# Side-chain substitutions in a minibinder against a CPCC domain protein

The target is a cysteine-rich CPCC domain-containing protein from Bacteroidota.

Target sequence: MNQELKQLHKRRDFFNRNLPKLEGADRRNDIKNLGNTCPSCGYPTLDERNAWDICSICFWEDDGQDDQDADKVYGGPNSDYSLTAHRLEWKENLEELKKESSVISEQFRRLDELIERDQESDIYEIMNLVEKVSEWFDGERKNALQHGV

Starting binder sequence: NEELAEYLSRLFQFLGSDVEIVEVGDDYIIADITQRDGEPLTEKMQKKYAKLAKRLFDEVKEVTFESLSEDSARVRIELR

Structure prediction before any mutation:
Amino acid sequence: MNQELKQLHKRRDFFNRNLPKLEGADRRNDIKNLGNTCPSCGYPTLDERNAWDICSICFWEDDGQDDQDADKVYGGPNSDYSLTAHRLEWKENLEELKKESSVISEQFRRLDELIERDQESDIYEIMNLVEKVSEWFDGERKNALQHGV
Amino acid sequence: NEELAEYLSRLFQFLGSDVEIVEVGDDYIIADITQRDGEPLTEKMQKKYAKLAKRLFDEVKEVTFESLSEDSARVRIELR
Repeated sequence: MNQELKQLHKRRDFFNRNLPKLEGADRRNDIKNLGNTCPSCGYPTLDERNAWDICSICFWEDDGQDDQDADKVYGGPNSDYSLTAHRLEWKENLEELKKESSVISEQFRRLDELIERDQESDIYEIMNLVEKVSEWFDGERKNALQHGV
Repeated sequence: NEELAEYLSRLFQFLGSDVEIVEVGDDYIIADITQRDGEPLTEKMQKKYAKLAKRLFDEVKEVTFESLSEDSARVRIELR
């Protein structure tokens, strides 16, 4: 749906504009620690594009795909998923998770609210929320490994 | 540490490798991994394996690789 893609682009644009401006970080560490935006969920979870790095939030394995080839299936780390297909499945999974967890629902609601306000000074709160969400998903994935995936 | 070795084995299998646990010690785990389907075990994959192991399991302090062949390596997992 066009609305979903518009929100994704707004999210990525916010991080692409504001992450490089963060004060006090080592230049090399800034780039790596602040991450690159994931082309599937839009959050800055990737240390390096096109390195098969795995998004901590939506679990996209980044093969370098982006909008220009989003519909292609390359058969690599994402198997038979195109980026377009992964974006759709992630949205559906997230909507189900929001029904099951008021904490996740509120965290993503707040993220959307803050990014929509587009205030540079909110970047610290936004990144703290991204980290909390990432940690929640890490816990879910660790639990799956412990119980047999 | 036997359970942790099994969980780490499952992680590496999910990421595309066959895994043989070689040794489980008090503060280390050693495994041999081989990429499936004739795929090379690249530095990108090694970084991914190490990053995810350390990220998902607080017990993991460091992960290092000794190449055995183009598609296989001995992995040393140092524990906290």

All structures and outcomes here are computed predictions rather than measurements.

1. K51F replaces a lysine in the binder's second helix that forms salt bridges with target D47 and D53. The variant is predicted to be a far worse binder than the starting design, which remains the baseline. The model cannot place it on the target with confidence. Lost charge pairing may contribute, as may the difficulty of fitting a bulky, nonpolar ring beside acidic side chains.

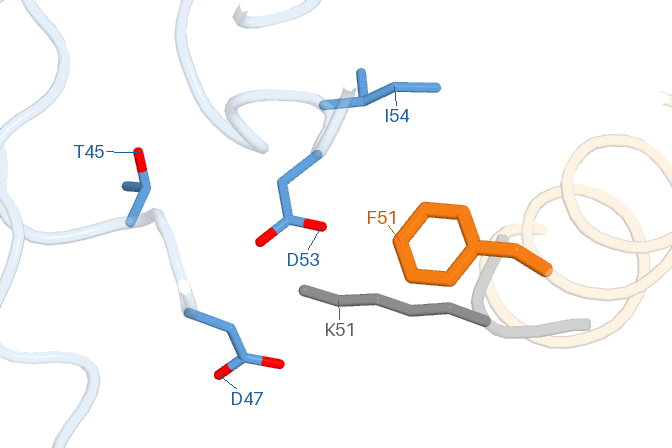
K51F near target T45, D47, D53 and I54, with the old side chain in gray, the new one in orange and target residues in blue. Throughout, dashed lines are the polar contacts of just the one model drawn; the text counts only contacts that most of the models share.

2. K51P removes the same lysine, and with it the salt bridges to target D47 and D53. The predicted consequence for complex formation is negligible, and the baseline keeps K51. Proline makes no lasting contact with the target and usually strains a helix, so the contacts do not explain why it is tolerated. The result suggests that the salt bridges are dispensable and that the penalty of K51F comes from phenylalanine itself.

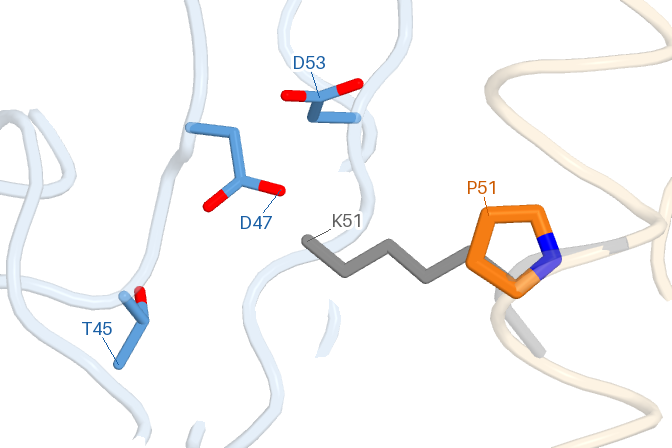
K51P with target T45, D47 and D53.

3. T42N/K48N changes a binder loop threonine that has no stable target contact, together with a second-helix lysine that lies against target I54 and pairs with target E61. The model suggests that the pair enhances recognition, and the variant becomes the baseline. Binder N42 rests against target W52, binder N48 hydrogen-bonds to the backbone of that tryptophan, and binder L15 gains contact with target F59. A short amide may suit this stretch of backbone better than a long, flexible lysine, but neither substitution can be credited alone.

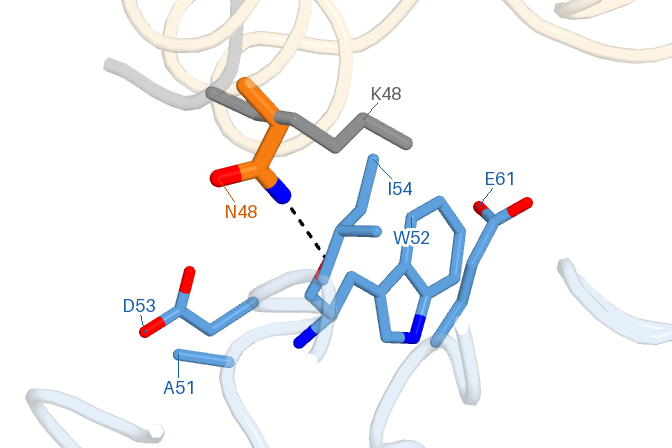
K48N with target A51, W52, D53, I54 and E61.

4. N48L exchanges the new asparagine, hydrogen-bonded to the backbone of target W52, for a nonpolar residue of similar size. The computed verdict is strongly detrimental, and N48 stays. No reliable bound arrangement emerges. A leucine side chain cannot form hydrogen bonds, so it probably leaves the target's polar backbone without a partner.

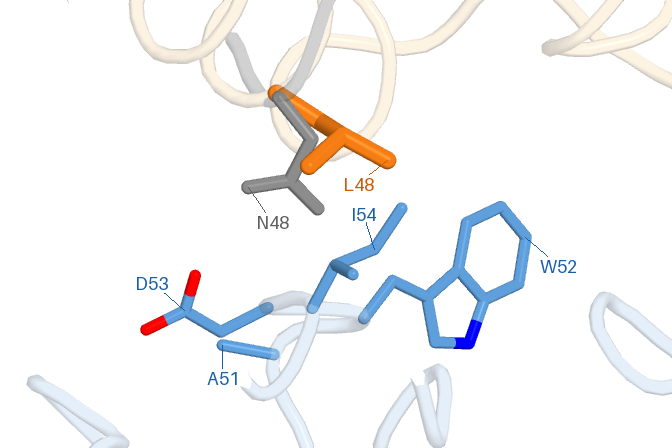
N48L with target A51, W52, D53 and I54.

5. F14Y adds a hydroxyl to a ring in the binder's first helix that sits against target F59. With this substitution, binding is expected to stay about level, and the baseline is unchanged. Tyrosine keeps the contact with target F59, and its hydroxyl appears neither to help nor to interfere.

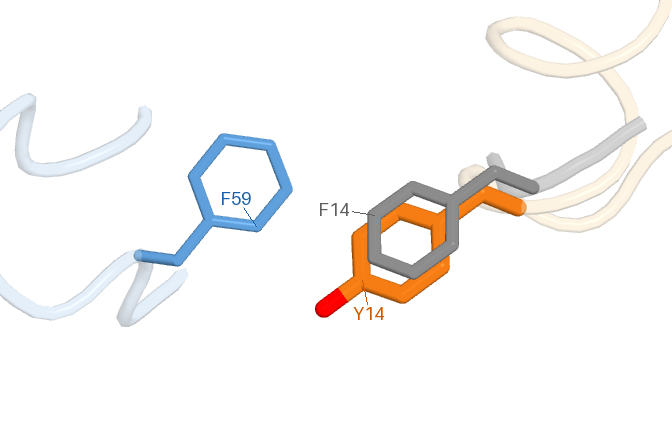
F14Y with target F59.

6. F14V trades that same ring, which leans on target F59, for a small branched side chain. When it is introduced, predicted binding improves, and the variant becomes the baseline. Valine only grazes target F59 and L145. Elsewhere, binder N42 loses contact with target W52, and binder K44 loses its hydrogen bond to the backbone of target N50. These contacts do not explain the gain, although a smaller side chain might let the neighboring surfaces settle together more easily.

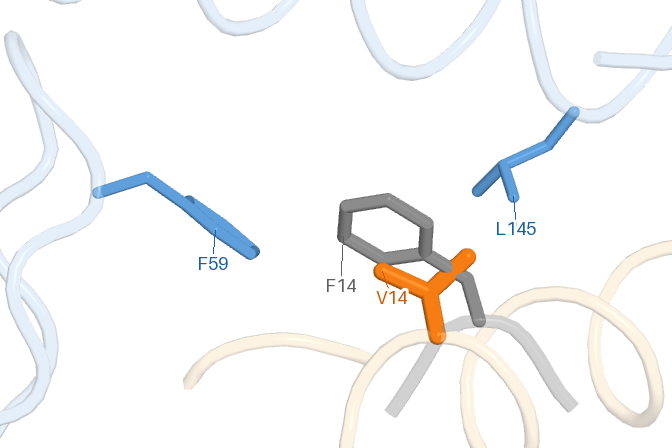
F14V with target F59 and L145.

7. V14T puts a hydroxyl in place of one methyl group of the valine that lightly touches target F59 and L145. The variant is modelled as a worse binder than the baseline, so V14 is retained. Threonine brushes only target L145, while binder N42 regains its contact with target W52. Since valine and threonine have nearly the same shape, polarity is the likely cause. This hydroxyl would lie near nonpolar surface, whereas that of the longer tyrosine may reach water.

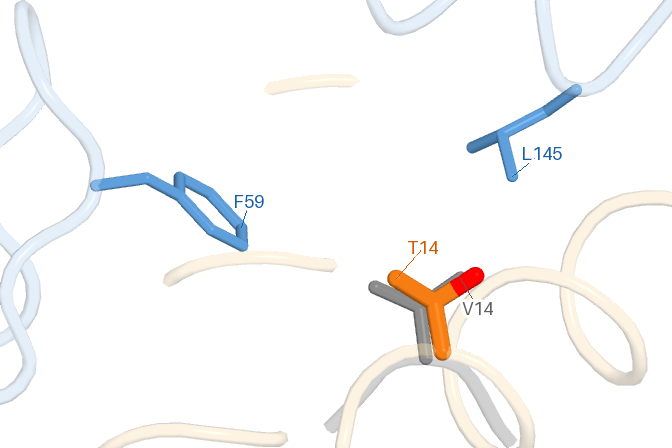
V14T with target F59 and L145.

8. L52N alters a leucine in the binder's second helix, which touches target I54 in the starting design and target F59 in the present baseline. The computed effect on complex formation is a large loss, and the leucine stays. Asparagine finds no steady partner, and binder L15 also loses contact with target F59. The two leucines appear to form a hydrophobic cluster with the target's ring, which a polar amide cannot sustain.

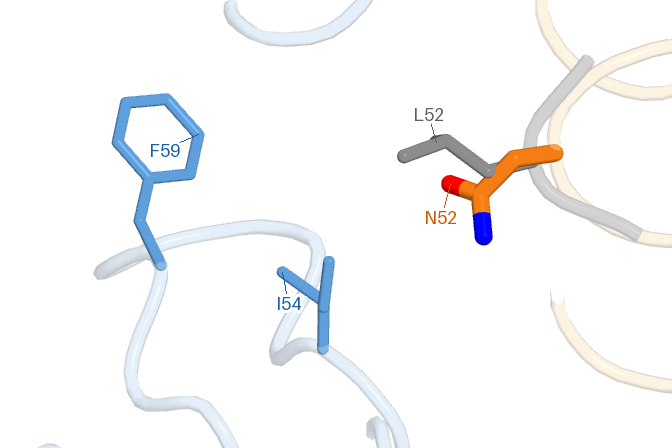
L52N with target I54 and F59.

9. N48H replaces the asparagine that now hydrogen-bonds to the backbone of target A51 and W52 and lies against target D53. The model suggests that the substitution greatly hinders recognition, and it is not carried forward. Histidine keeps the bond to target W52 but neither of the other contacts, while binder K44 recovers its bond to the backbone of target N50. Taken with N48L, this implies that the site needs both hydrogen bonding and a particular geometry, which the larger imidazole ring may not match.

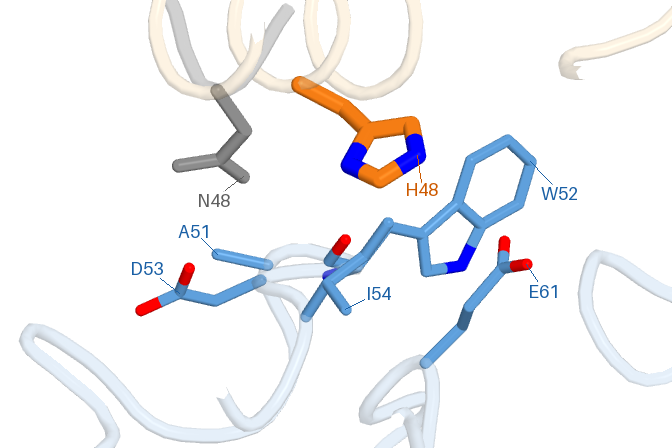
N48H with target A51, W52, D53, I54 and E61.

10. R10K/F57L changes two binder residues that meet target L145. R10, in the first helix, lies against that leucine and hydrogen-bonds to its backbone, while F57, in a loop, rests on both it and target K142. The predicted verdict is strongly unfavorable, and the baseline keeps both residues. Binder K10 still contacts target L145 but lacks the hydrogen bond, and binder L57 scarcely reaches that leucine. New contacts from binder Y7 and L56 to target L145 and R141, respectively, do not compensate, nor does a salt bridge from binder D58 to target K142. The lost hydrogen bond, the reduced packing or both may be responsible.

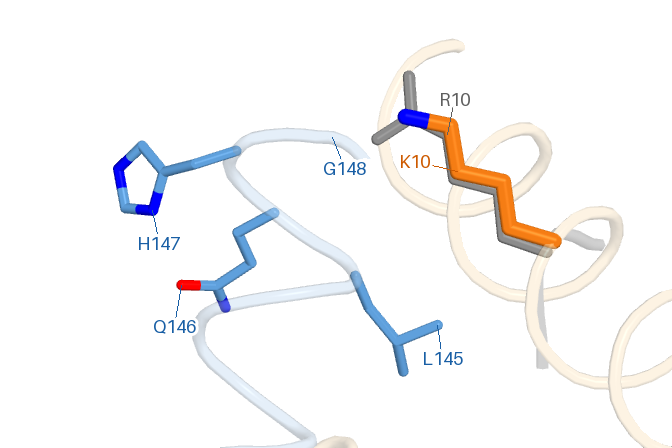
R10K with target L145, Q146, H147 and G148.

11. R55E reverses the charge of an arginine in the binder's second helix that lies against target D138 and forms a salt bridge with it. If it is applied, binding is expected to fall, so R55 remains. The glutamate places its negative charge close to target D138, and repulsion in place of attraction is the likely cause. A new salt bridge between binder K44 and target E48 does not offset the loss.

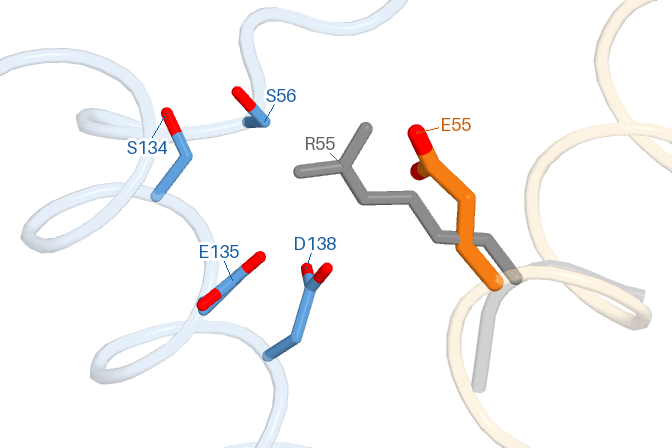
R55E with target S56, S134, E135 and D138.

12. E39V replaces a binder loop glutamate that rests on target G76. Once it is introduced, modelled binding improves, and the variant becomes the baseline. Valine contacts both G76 and P77 of the target. Neither residue offers a charge to complement glutamate, so a compact nonpolar side chain probably covers this loop at a lower cost in lost hydration.

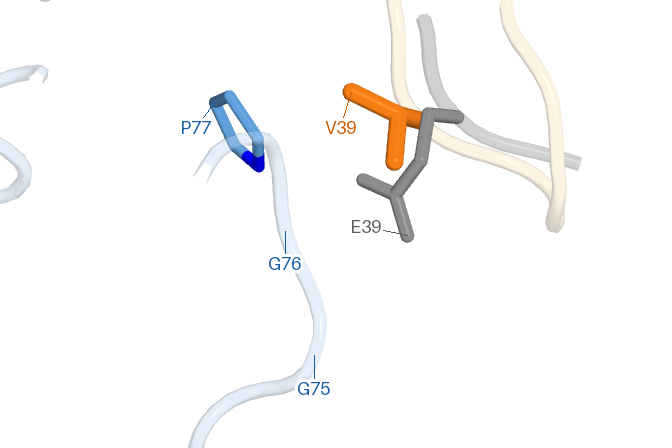
E39V with target G75, G76 and P77.

13. K44G/S69A removes a lysine side chain in the binder's second helix that contacts target A51, and changes a third-strand serine that has no regular target contact. The variant is predicted to bind about as well as the baseline and is not adopted. Binder G44 skims target A51 and W52, and binder A69 remains unengaged. Binder N48 gains packing against target W52, while binder V39 loses its contact with target P77. Unless their effects cancel, neither original side chain seems important, and the benefit of V39 may not depend on touching the proline.

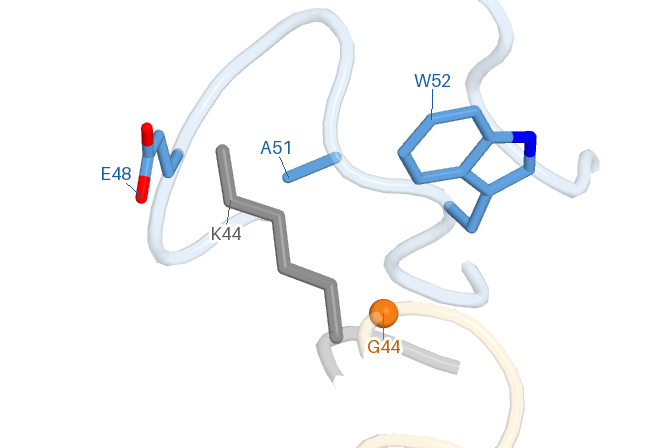
K44G with target E48, A51 and W52.

14. L11D puts a carboxylate in the binder's first helix, where leucine nestles against target L145. The predicted consequence for complex formation is a large loss, and L11 is kept. Aspartate still touches target L145, but proximity need not be favorable. The charged group probably gives up water beside a hydrocarbon that offers nothing in return.

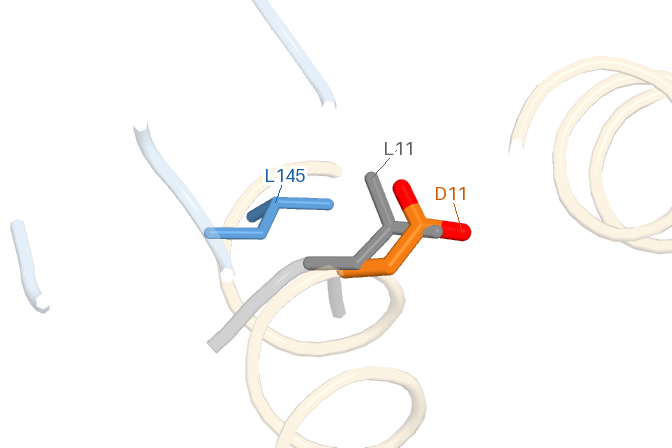
L11D with target L145.

15. L11K places the opposite charge at the same position, again replacing the leucine that contacts target L145. The model suggests that it severely hinders recognition, and the baseline stands. The variant has no dependable docked position, so its contacts are unknown. Since a short acid and a long base both fare badly, the position most likely calls for a nonpolar side chain.

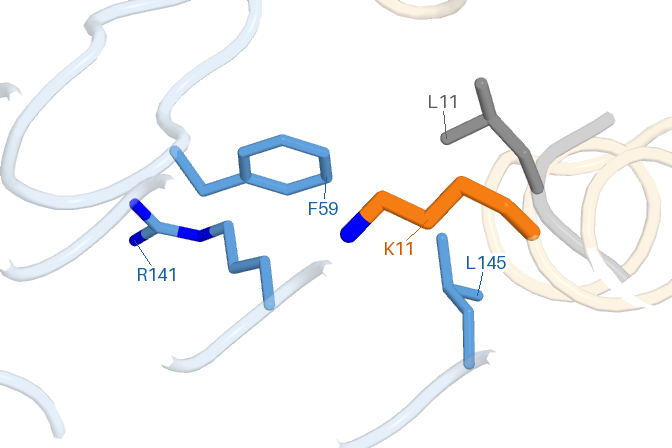
L11K, laid onto the earlier design's pose, with target F59, R141 and L145.

16. Y49R replaces a tyrosine in the binder's second helix that lies against target I54. The computed verdict is that the change is largely inconsequential, and Y49 stays. Arginine forms a salt bridge with target E61 instead, which suggests a roughly even exchange of packing for charge pairing.

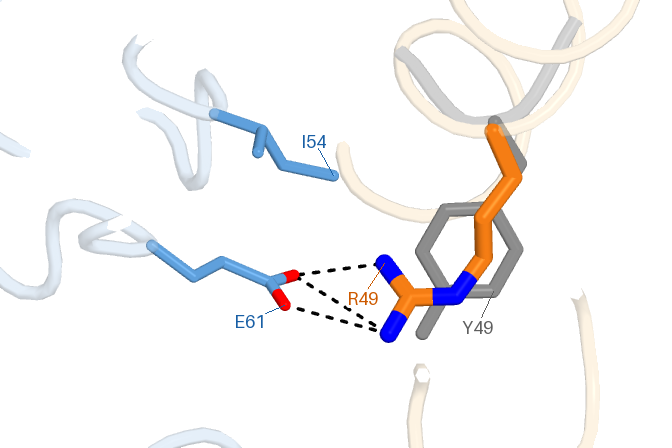
Y49R with target I54 and E61.

The best design overall is variant 12, which carries F14V/E39V/T42N/K48N. It is predicted to bind far better than the starting design, and its interface is modelled with confidence.

Final binder sequence: NEELAEYLSRLFQVLGSDVEIVEVGDDYIIADITQRDGVPLNEKMQKNYAKLAKRLFDEVKEVTFESLSEDSARVRIELR

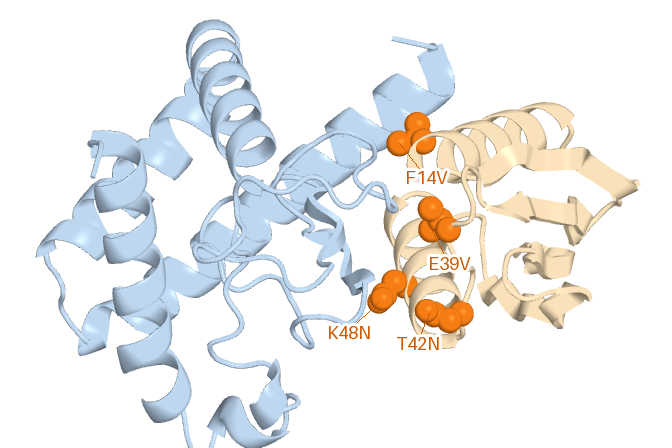
The whole final complex, with the target in pale blue, the binder in pale orange and the side chains that differ from the start as orange spheres.

Against this target, the predictions favor nonpolar contact with F59 and L145. Binder L15 and L52 meet the former, and binder L11 meets the latter. At binder position 14, which contacts target F59 in the final model, valine is preferred to an aromatic ring or to threonine. Valine is also preferred to glutamate at binder position 39, facing target G76 and P77. Binder R10 and F57 are best retained around target L145, although their separate contributions are unresolved.

Among polar contacts, the predictions favor asparagine at binder position 48, bonded to the backbone of target A51 and W52, and arginine at position 55, paired with target D138. Binder positions 44, 49 and 69 appear more permissive, and the salt bridges of binder K51 seem optional. The changes to avoid in the binder are a charge of either sign at position 11, a polar amide at 52, leucine or histidine at 48, phenylalanine at 51 and an acid at 55.